# Mutating a nanobody against an EthD family reductase

The starting design is a 119-residue nanobody (VHH) that sits across a helix and a neighbouring strand of its target, an EthD family reductase from Pseudomonadota. Every structure and binding effect here is computed, and none comes from an experiment.

Target sequence: MIRITGTYVWREGARFDHETYEREHMALTRELLTPLGLTRLEAERFLHPKGPRAGEPVAATNAYFASLEQAQAALAQAGAQLAAHVAQYTDLQPQLRLSQLTSIA

Starting nanobody: EVQLVESGGGLVQPGGSLTLSCAASGSIGLILVMAWYRQAPGKKRELVAGIGNNGNAYYMDSVKGRFTISRDNAKNSVYLQMNSLRAEDTAVYYCAAWVLRGGWLDKYWGQGTLVTVSS

Co-folded model of the target and the binder:
């Protein structure tokens, strides 16, 4: 199983609209990636009781695929449209990671 | 850092052909995906074609059958053969690469090359 994670890291003076991200961006992500082999999609909201400090994560998207080939197709075909939508909810840029997962439990 | 340098743009008549090239250099890592995007005046940048390091290619619908993407992994290069060009293909074409290094996935852009399709 392959996972792509995009993490939004807080910067002083940034904006992050969690409601638009969780509703609109996740709906678009599911719509574009489901035909390309998306098996699971998660949105994380990091808890900051006193507000985030610079360098702390505020949100992350986790997208899961059965294979590296499907993850490659997702990046090539949907990546630009998803990246263009980011401005609708934040002026941050997500930091991306790619990993292979082994299910233990 | 990775640098991408495009070449091959120019002026061509409708129905004509061009080949775009893009070479990657620098601290490359694994180039997972290479792609061509384009941006016409007043339009959003859009994917034209992409290709994974496994050779699987992806195309936008309007260019299928007319454009062919290929890559040479030994040269860290991607090519776009554009045939049967139309006025609507006029745009700045950008090379892009998704690079995997140490588990991090970073996207790089070239500076772009102009393609003009005109009588």
């Amino acid at each position: 199983m392959i996972r792509i994670t995009g993490t939004y890291v807080w910067r002083e003076g940034a904006r992050f609209d969690h409601e638009t991200y969780e509703r609109e961006h996740m709906a678009l992500t599911r719509e574009l990636l489901t035909p390309l082999g998306l098996t699971r999609l998660e949105a994380e909201r990091f808890l900051h009781p006193k507000g985030p400090r610079a360098g702390e994560p505020v949100a992350a998207t986790n997208a899961y695929f059965a294979s590296l080939e499907q993850a490659q197709a997702a990046l090539a075909q949907a990546g630009a449209q998803l990246a263009a939508h980011v401005a609708q909810y934040t002026d941050l840029q997500p930091q991306l990671r790619l990993s292979q997962l082994t299910s233990i439990a | 850092e990775v640098q991408l340098v495009e070449s091959g743009g120019g002026l061509v008549q409708p129905g004509g052909s061009l080949t775009l090239s893009c070479a990657a250099s620098g601290s490359i890592g694994l180039i997972l995906v290479m792609a061509w995007y384009r941006q016409a005046p007043g339009k959003k940048r859009e994917l034209v074609a992409g290709i994974g390091n496994n050779g699987n290619a992806y195309y936008m619908d309007s260019v299928k059958g007319r454009f062919t993407i290929s890559r040479d992994n030994a040269k860290n290069s991607v090519y776009l053969q554009m045939n049967s060009l139309r006025a609507e293909d006029t745009a700045v074409y950008y090379c892009a690469a998704w690079v995997l290094r140490g588990g991090w996935l970073d996207k790089y852009w070239g500076q772009g090359t102009l393609v003009t399709v005109s009588s």

Residues are numbered sequentially along each chain, with no antibody scheme. The binder's CDR1 and CDR2 loops gather around Q72 on the target helix, while framework residues Y37 and L47 rest farther along it. CDR3 runs beside the target strand, forming backbone hydrogen bonds with L96 and L98.

Each round tests a mutation on the template, meaning the best design so far.

## Round 1: Y58→T

Q: The binder's Y58, in CDR2, lies against target A73, A76 and Q77. What happens with a smaller threonine?

A: Predicted binding is about the same, and the template keeps tyrosine. T58 touches only target Q77. Elsewhere, binder V33 leaves target A76, and binder L32 gains a backbone hydrogen bond to target Q72. The ring's broad coverage seems dispensable.

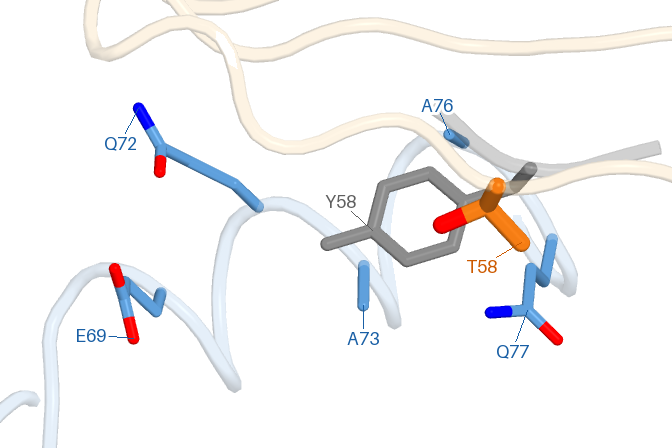
Y58→T near target E69, Q72, A73, A76 and Q77, with the old side chain gray, the new one orange and target residues blue. These views use one predicted model apiece and draw its polar contacts as dashes; the text goes by what most predictions agree on, which may be fewer bonds.

## Round 2: L105→G

Q: In CDR3, L105 nestles against target L75 and L96 and pairs with the L96 backbone. What if it becomes glycine?

A: The mutation is predicted to weaken binding greatly, and the nanobody can no longer be placed reliably. Glycine removes a hydrophobic side chain that bridges helix and strand, and its flexibility may also loosen the backbone pairing.

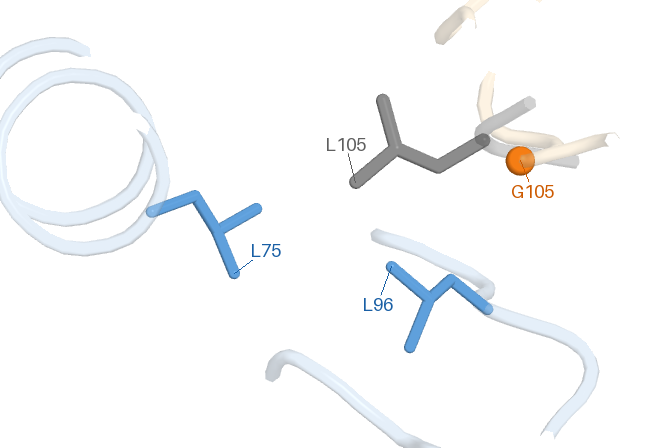
L105→G beside target L75 and L96.

## Round 3: L100→R

Q: CDR3's L100 only grazes target L98. How does a long, positively charged arginine fare?

A: It is predicted to weaken binding. R100 touches target Q72 and L98 and hydrogen-bonds to Q72, but the nanobody shifts. Binder L32, V33 and Y37 lose contacts along the helix, and binder K44 approaches the like-charged target R15. Those costs probably outweigh the new bond.

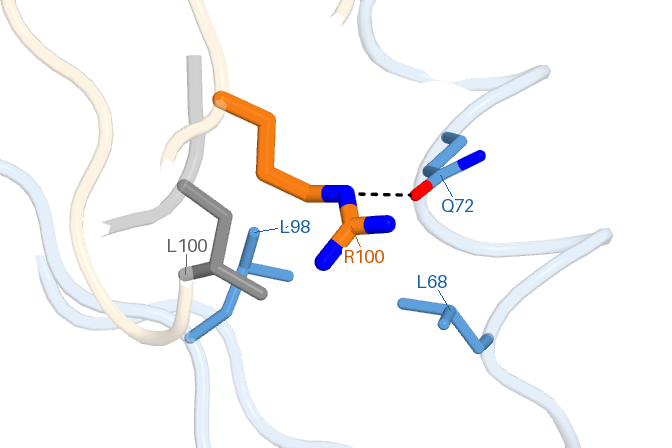
L100→R with target L68, Q72 and L98.

## Round 4: L32→H

Q: L32, in CDR1, leans on target L68 and Q72. What does histidine do here?

A: Binding is predicted to weaken sharply. No dependable bound arrangement emerges, so there are no new contacts to inspect. A rigid, polar ring may be a poor match for the space that leucine fills.

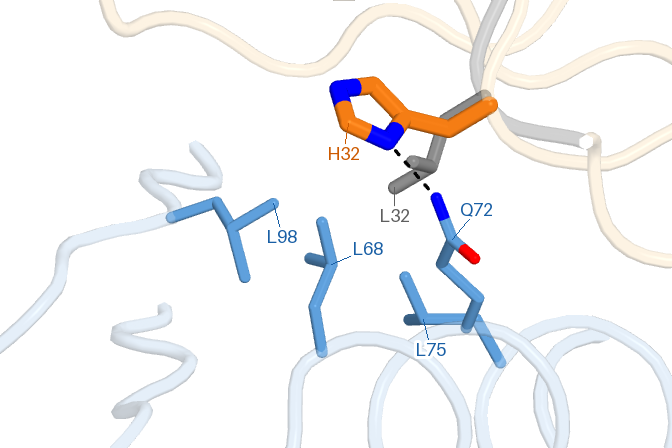
L32→H among target L68, Q72, L75 and L98.

## Round 5: L32→Q

Q: What if the same leucine, against target L68 and Q72, becomes glutamine?

A: Glutamine is predicted to weaken binding, though less than histidine. Q32 hydrogen-bonds to target Q72 through its backbone, but leucine's packing disappears, as does the bond from binder N53 to Q72. The position appears to prefer a nonpolar side chain, with a flexible polar one easier to accommodate than a ring.

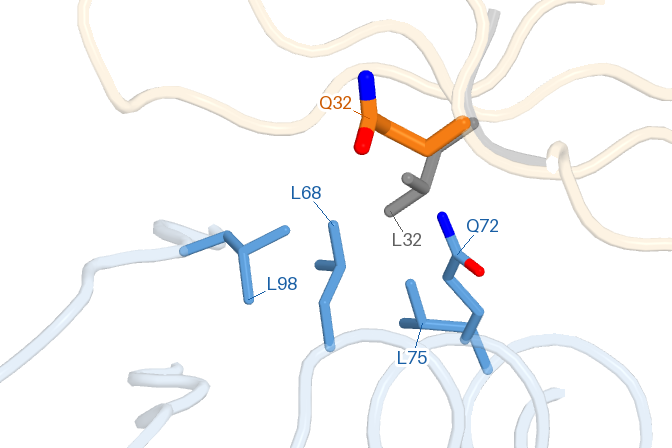
L32→Q among target L68, Q72, L75 and L98.

## Round 6: V33→F

Q: Next along CDR1, V33 meets target Q72, L75 and A76. What is the effect of a larger phenylalanine?

A: The swap is predicted to weaken binding. F33 retains only target A76, and binder Y37 comes off target A80, although binder L32 gains a backbone bond to Q72. The ring may be too bulky to let the helix sit close.

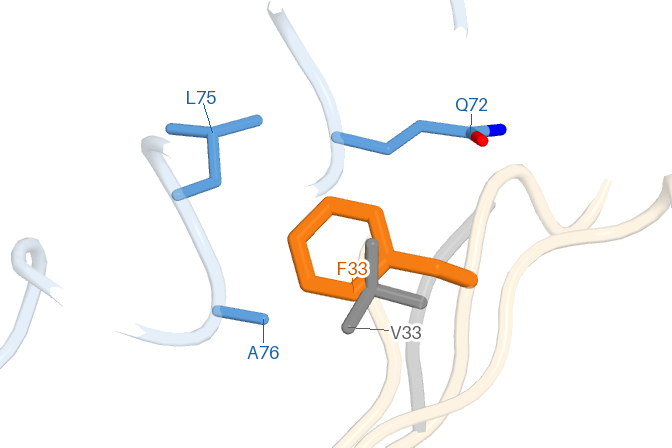
V33→F facing target Q72, L75 and A76.

## Round 7: W98→R

Q: The binder's W98, in CDR3, covers target L75 and L96. What follows when arginine replaces it?

A: Predicted binding hardly changes, so tryptophan stays. R98 just brushes target L96. Binder L105 picks up target L98, while binder L47 and Y58 lose some contact with the helix. These changes may roughly balance, with arginine's long side chain filling part of the vacated space.

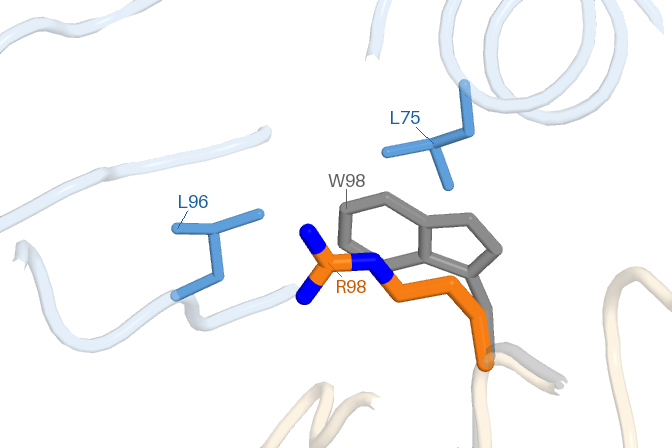
W98→R beside target L75 and L96.

## Round 8: G103→V

Q: G103, in CDR3, is hydrogen-bonded backbone to backbone with target L98. How does valine behave in its place?

A: Valine is predicted to weaken binding severely, leaving the nanobody's position uncertain. Glycine can adopt backbone angles that are difficult for a branched residue, and the loop may need that freedom, or simply the space, to meet the strand.

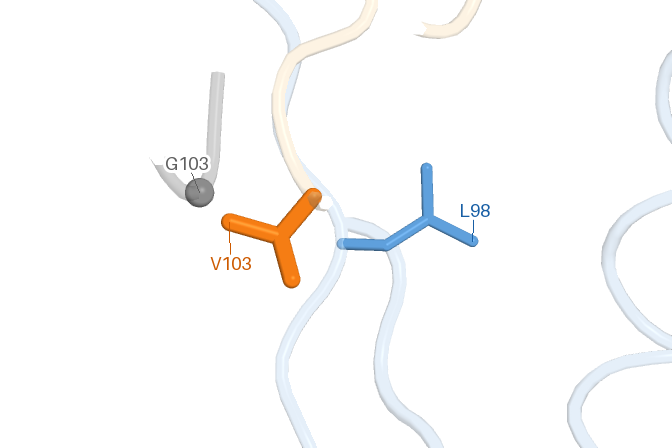
G103→V next to target L98.

## Round 9: W98→H

Q: Back at binder W98, which rests on target L75 and L96, what does histidine's smaller ring do?

A: Modelled binding stays about level, and the template is unchanged. H98 keeps target L75 but not L96, and binder L47 loses target A76. The full tryptophan ring system does not appear essential.

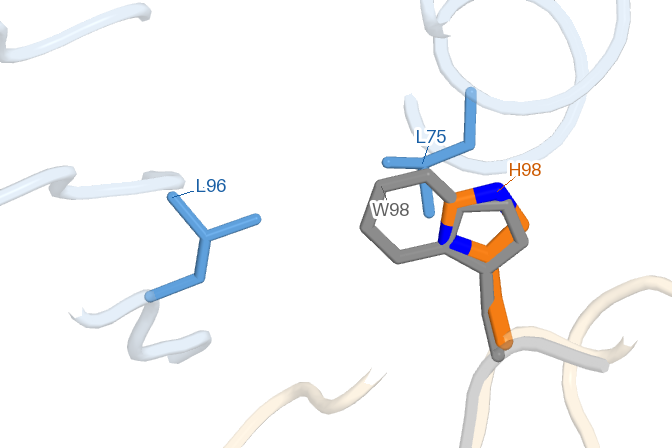
W98→H beside target L75 and L96.

## Round 10: A57→T

Q: CDR2's A57 has no consistent contact with the target. What happens when it becomes threonine?

A: The mutation is predicted to strengthen binding, and T57 joins the template. It makes no lasting target contact either, though binder L32 gains a backbone hydrogen bond to target Q72. An indirect effect on loop shape is possible. That same bond appears in rounds 1 and 6 without a net benefit, however, so the contacts do not explain the gain.

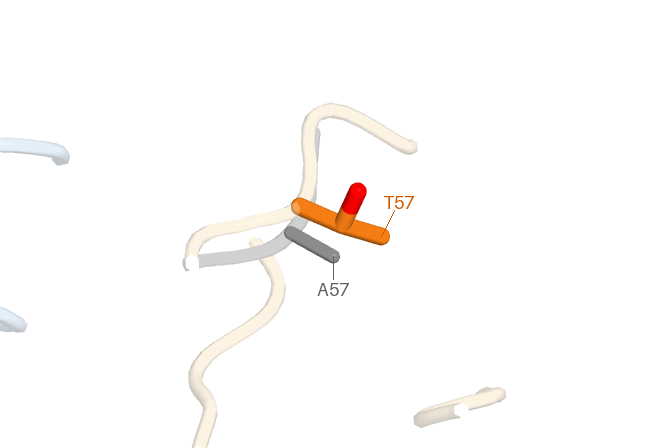
A57→T, with no target residue near enough to draw.

## Round 11: N54→D

Q: N54, in CDR2, hydrogen-bonds to target Q72. How does aspartate, similar in shape but negatively charged, compare?

A: There is little predicted difference from the T57 template, and asparagine remains. D54 gives up the bond and sits near the negatively charged target E69, while binder L32 loses its backbone bond to Q72. These changes look unfavorable, so the contacts leave the neutral result unexplained.

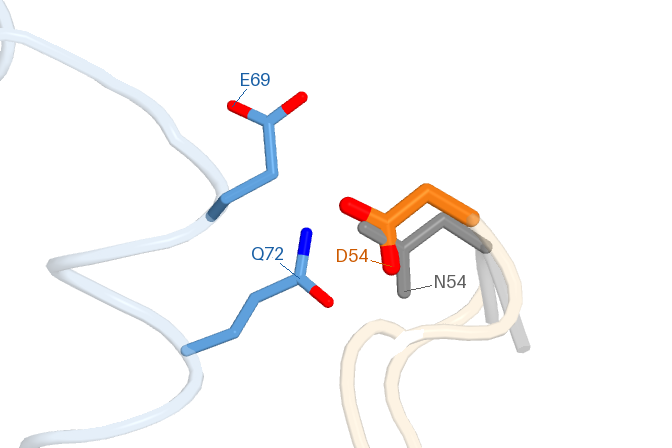
N54→D near target E69 and Q72.

## Round 12: L100→E

Q: In the current template, CDR3's L100 sits against target L98. What does glutamate bring?

A: This change is predicted to weaken binding. E100 makes only glancing contact with target L98, and binder L32 stops packing against Q72, although binder W98 gains a hydrogen bond to the target L75 backbone. With both charges faring poorly, the likely preference is for a nonpolar neighbour to the target's leucine.

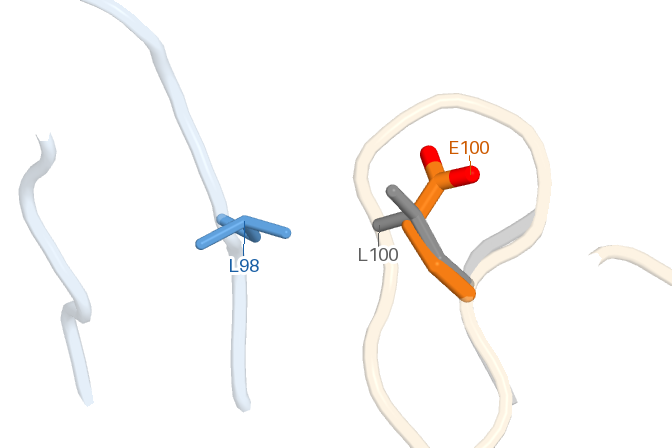
L100→E next to target L98.

## Round 13: L105→Y

Q: Binder L105 spans target L75 and L96 and bonds to the L96 backbone. What comes of putting tyrosine there?

A: Binding is predicted to weaken drastically, and no trustworthy placement is found. Taken together with glycine, this suggests a snug hydrophobic site, which glycine leaves empty and tyrosine overfills.

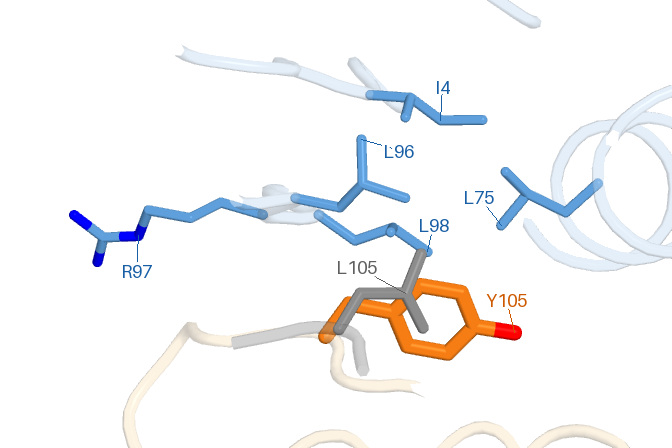
L105→Y among target I4, L75, L96, R97 and L98.

## Round 14: W98→V

Q: What if binder W98, over target L75 and L96, becomes a compact, hydrophobic valine?

A: Valine is predicted to weaken binding greatly. V98 scarcely reaches target L75, while binder W104 and L105 add contacts along the strand. Arginine also makes little contact here yet is tolerated, so lost packing cannot be the whole explanation. Perhaps a short side chain that branches near the backbone supports CDR3 less well than tryptophan, histidine or arginine.

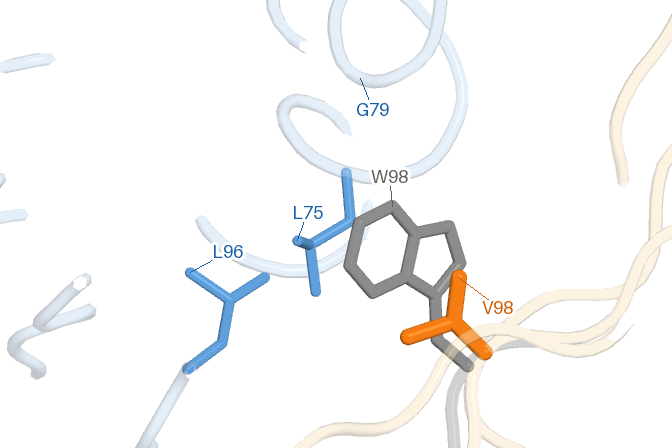
W98→V with target L75, G79 and L96.

## Round 15: N53→S

Q: CDR2's N53 forms a hydrogen bond with target Q72. How does the shorter serine do?

A: Predicted binding holds steady, and the template retains asparagine. S53 also bonds to target Q72, and the other contacts are unchanged. Its hydroxyl apparently does the same job as the amide.

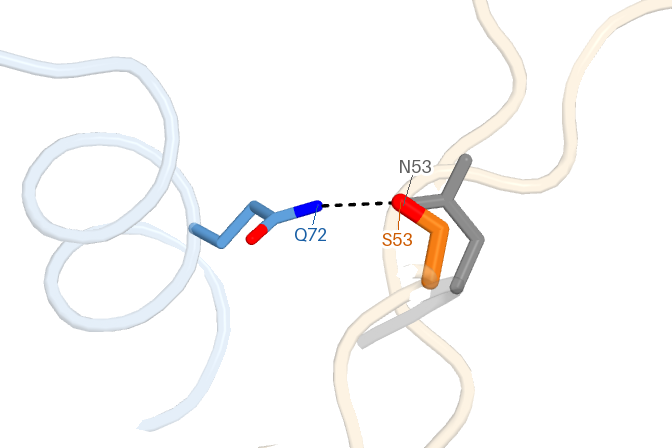
N53→S next to target Q72.

## Round 16: V33→N

Q: CDR1's V33 now touches target Q72 and A76. What results from a polar asparagine?

A: Asparagine is predicted to weaken binding. N33 trades valine's packing for a hydrogen bond to the target Q72 backbone. Binder N54 and L105 gain contacts, but binder Y37 and L47 lose target A80 and A76, respectively. Considering phenylalanine too, a small nonpolar residue seems to seat the helix best.

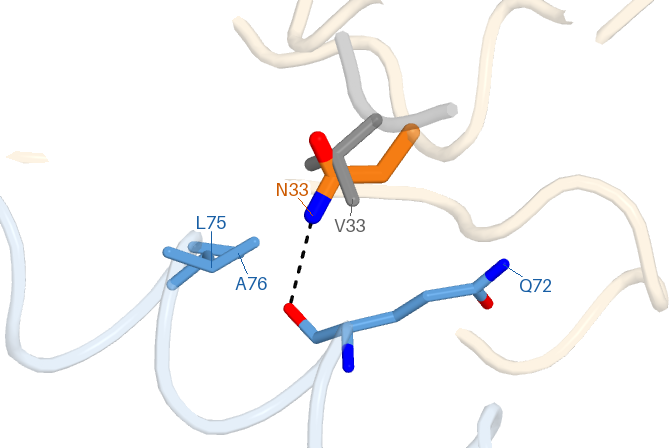
V33→N facing target Q72, L75 and A76.

## Round 17: Y58→L

Q: Binder Y58 lies along target A73, A76 and Q77. What changes with leucine?

A: The prediction is essentially the same, and tyrosine stays. L58 holds target A73 and Q77, binder N56 gains packing against target E69, and binder Y37 loses target A80. As with threonine, the position appears not to need an aromatic ring.

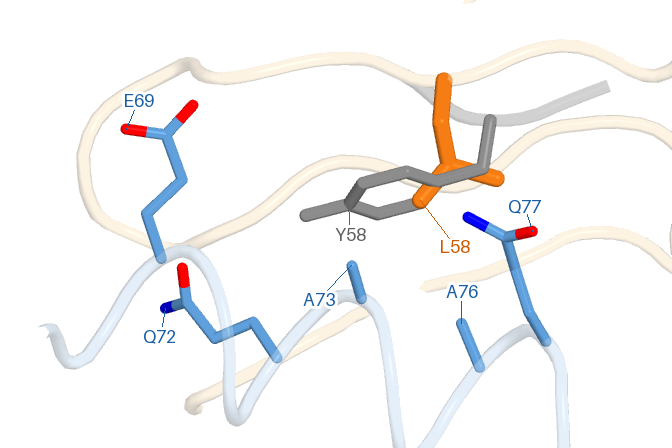
Y58→L near target E69, Q72, A73, A76 and Q77.

## Round 18: L100→G

Q: What happens when binder L100, resting against target L98, is cut back to glycine?

A: The mutation is predicted to weaken binding by a wide margin. G100 has no stable target contact, and binder L32 loses its packing on target Q72. New contacts from binder Y58 and W104 do not compensate. Arginine and glutamate at least keep a side chain near target L98, whereas glycine offers none and may make CDR3 too mobile.

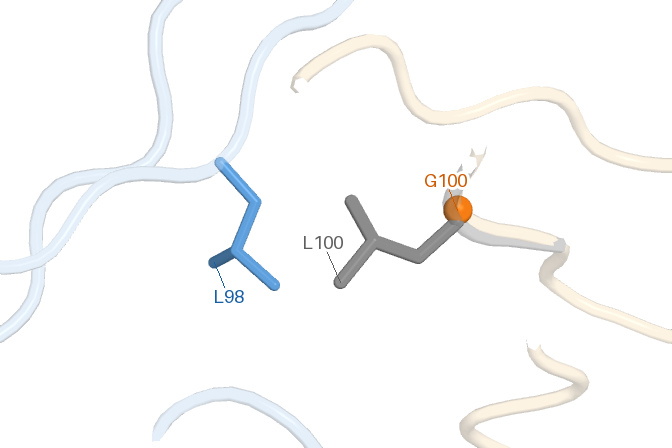
L100→G next to target L98.

## Round 19: K107→L

Q: K107, in CDR3, skims target G79 and A80. What does leucine do in its place?

A: Leucine is predicted to strengthen binding greatly, and it enters the template. L107 settles onto target A80. Binder W98 gains a hydrogen bond to the target L75 backbone and binder L105 reaches target I4, while binder L32 and L47 release target L68 and A76. This small, nonpolar patch probably suits leucine better than a charged lysine, letting CDR3 fit more closely.

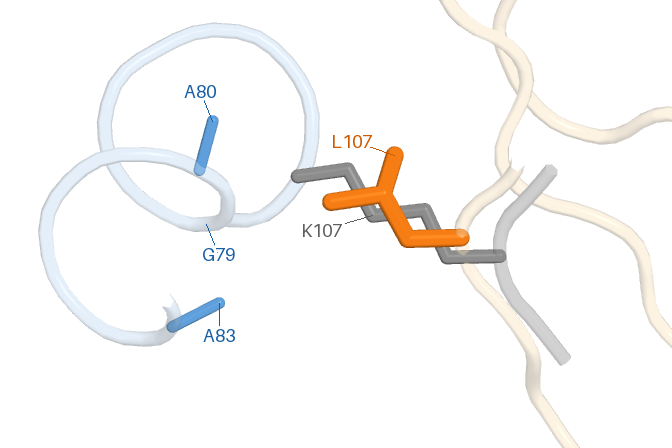
K107→L with target G79, A80 and A83.

## The final design

The best design overall carries A57→T and K107→L. It is predicted to bind far more strongly than the start, and its interface is modelled with confidence.

Final nanobody: EVQLVESGGGLVQPGGSLTLSCAASGSIGLILVMAWYRQAPGKKRELVAGIGNNGNTYYMDSVKGRFTISRDNAKNSVYLQMNSLRAEDTAVYYCAAWVLRGGWLDLYWGQGTLVTVSS

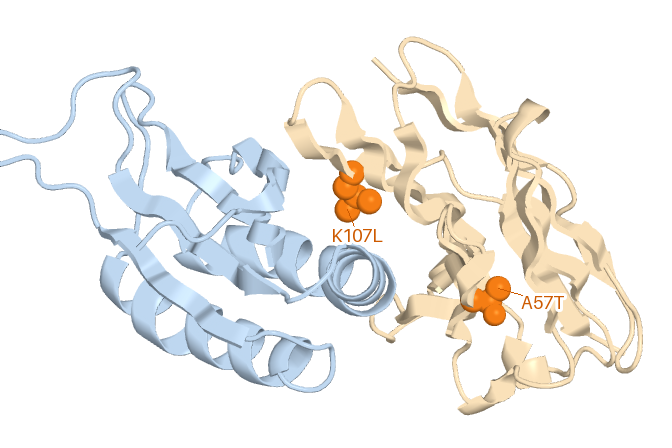
The whole final complex, with the target pale blue, the binder pale orange and the side chains changed by A57→T and K107→L as orange spheres.

## What this target wants from a binder

The predictions favor a CDR3 that pairs with the target strand at L96 and L98 and covers the nonpolar surface beside it. On the binder, that means glycine at 103 and leucine at 100, 105 and 107, the last facing target A80. Binder position 98 accepts tryptophan, histidine or arginine.

Along the target helix, the predictions favor the binder's nonpolar L32 and V33, with a small hydrogen-bonding residue at 53 facing target Q72. Binder positions 54 and 58 tolerate the substitutions tried, and threonine at 57 helps for reasons the contacts do not reveal.

The changes to avoid, by these predictions, are polar residues at binder positions 32 and 33, large rings at 33 and 105, charge at 100, glycine at 100 and 105, and valine at 98 and 103. At 32, 33 and 100, a new hydrogen bond does not appear to repay the close packing lost in making it.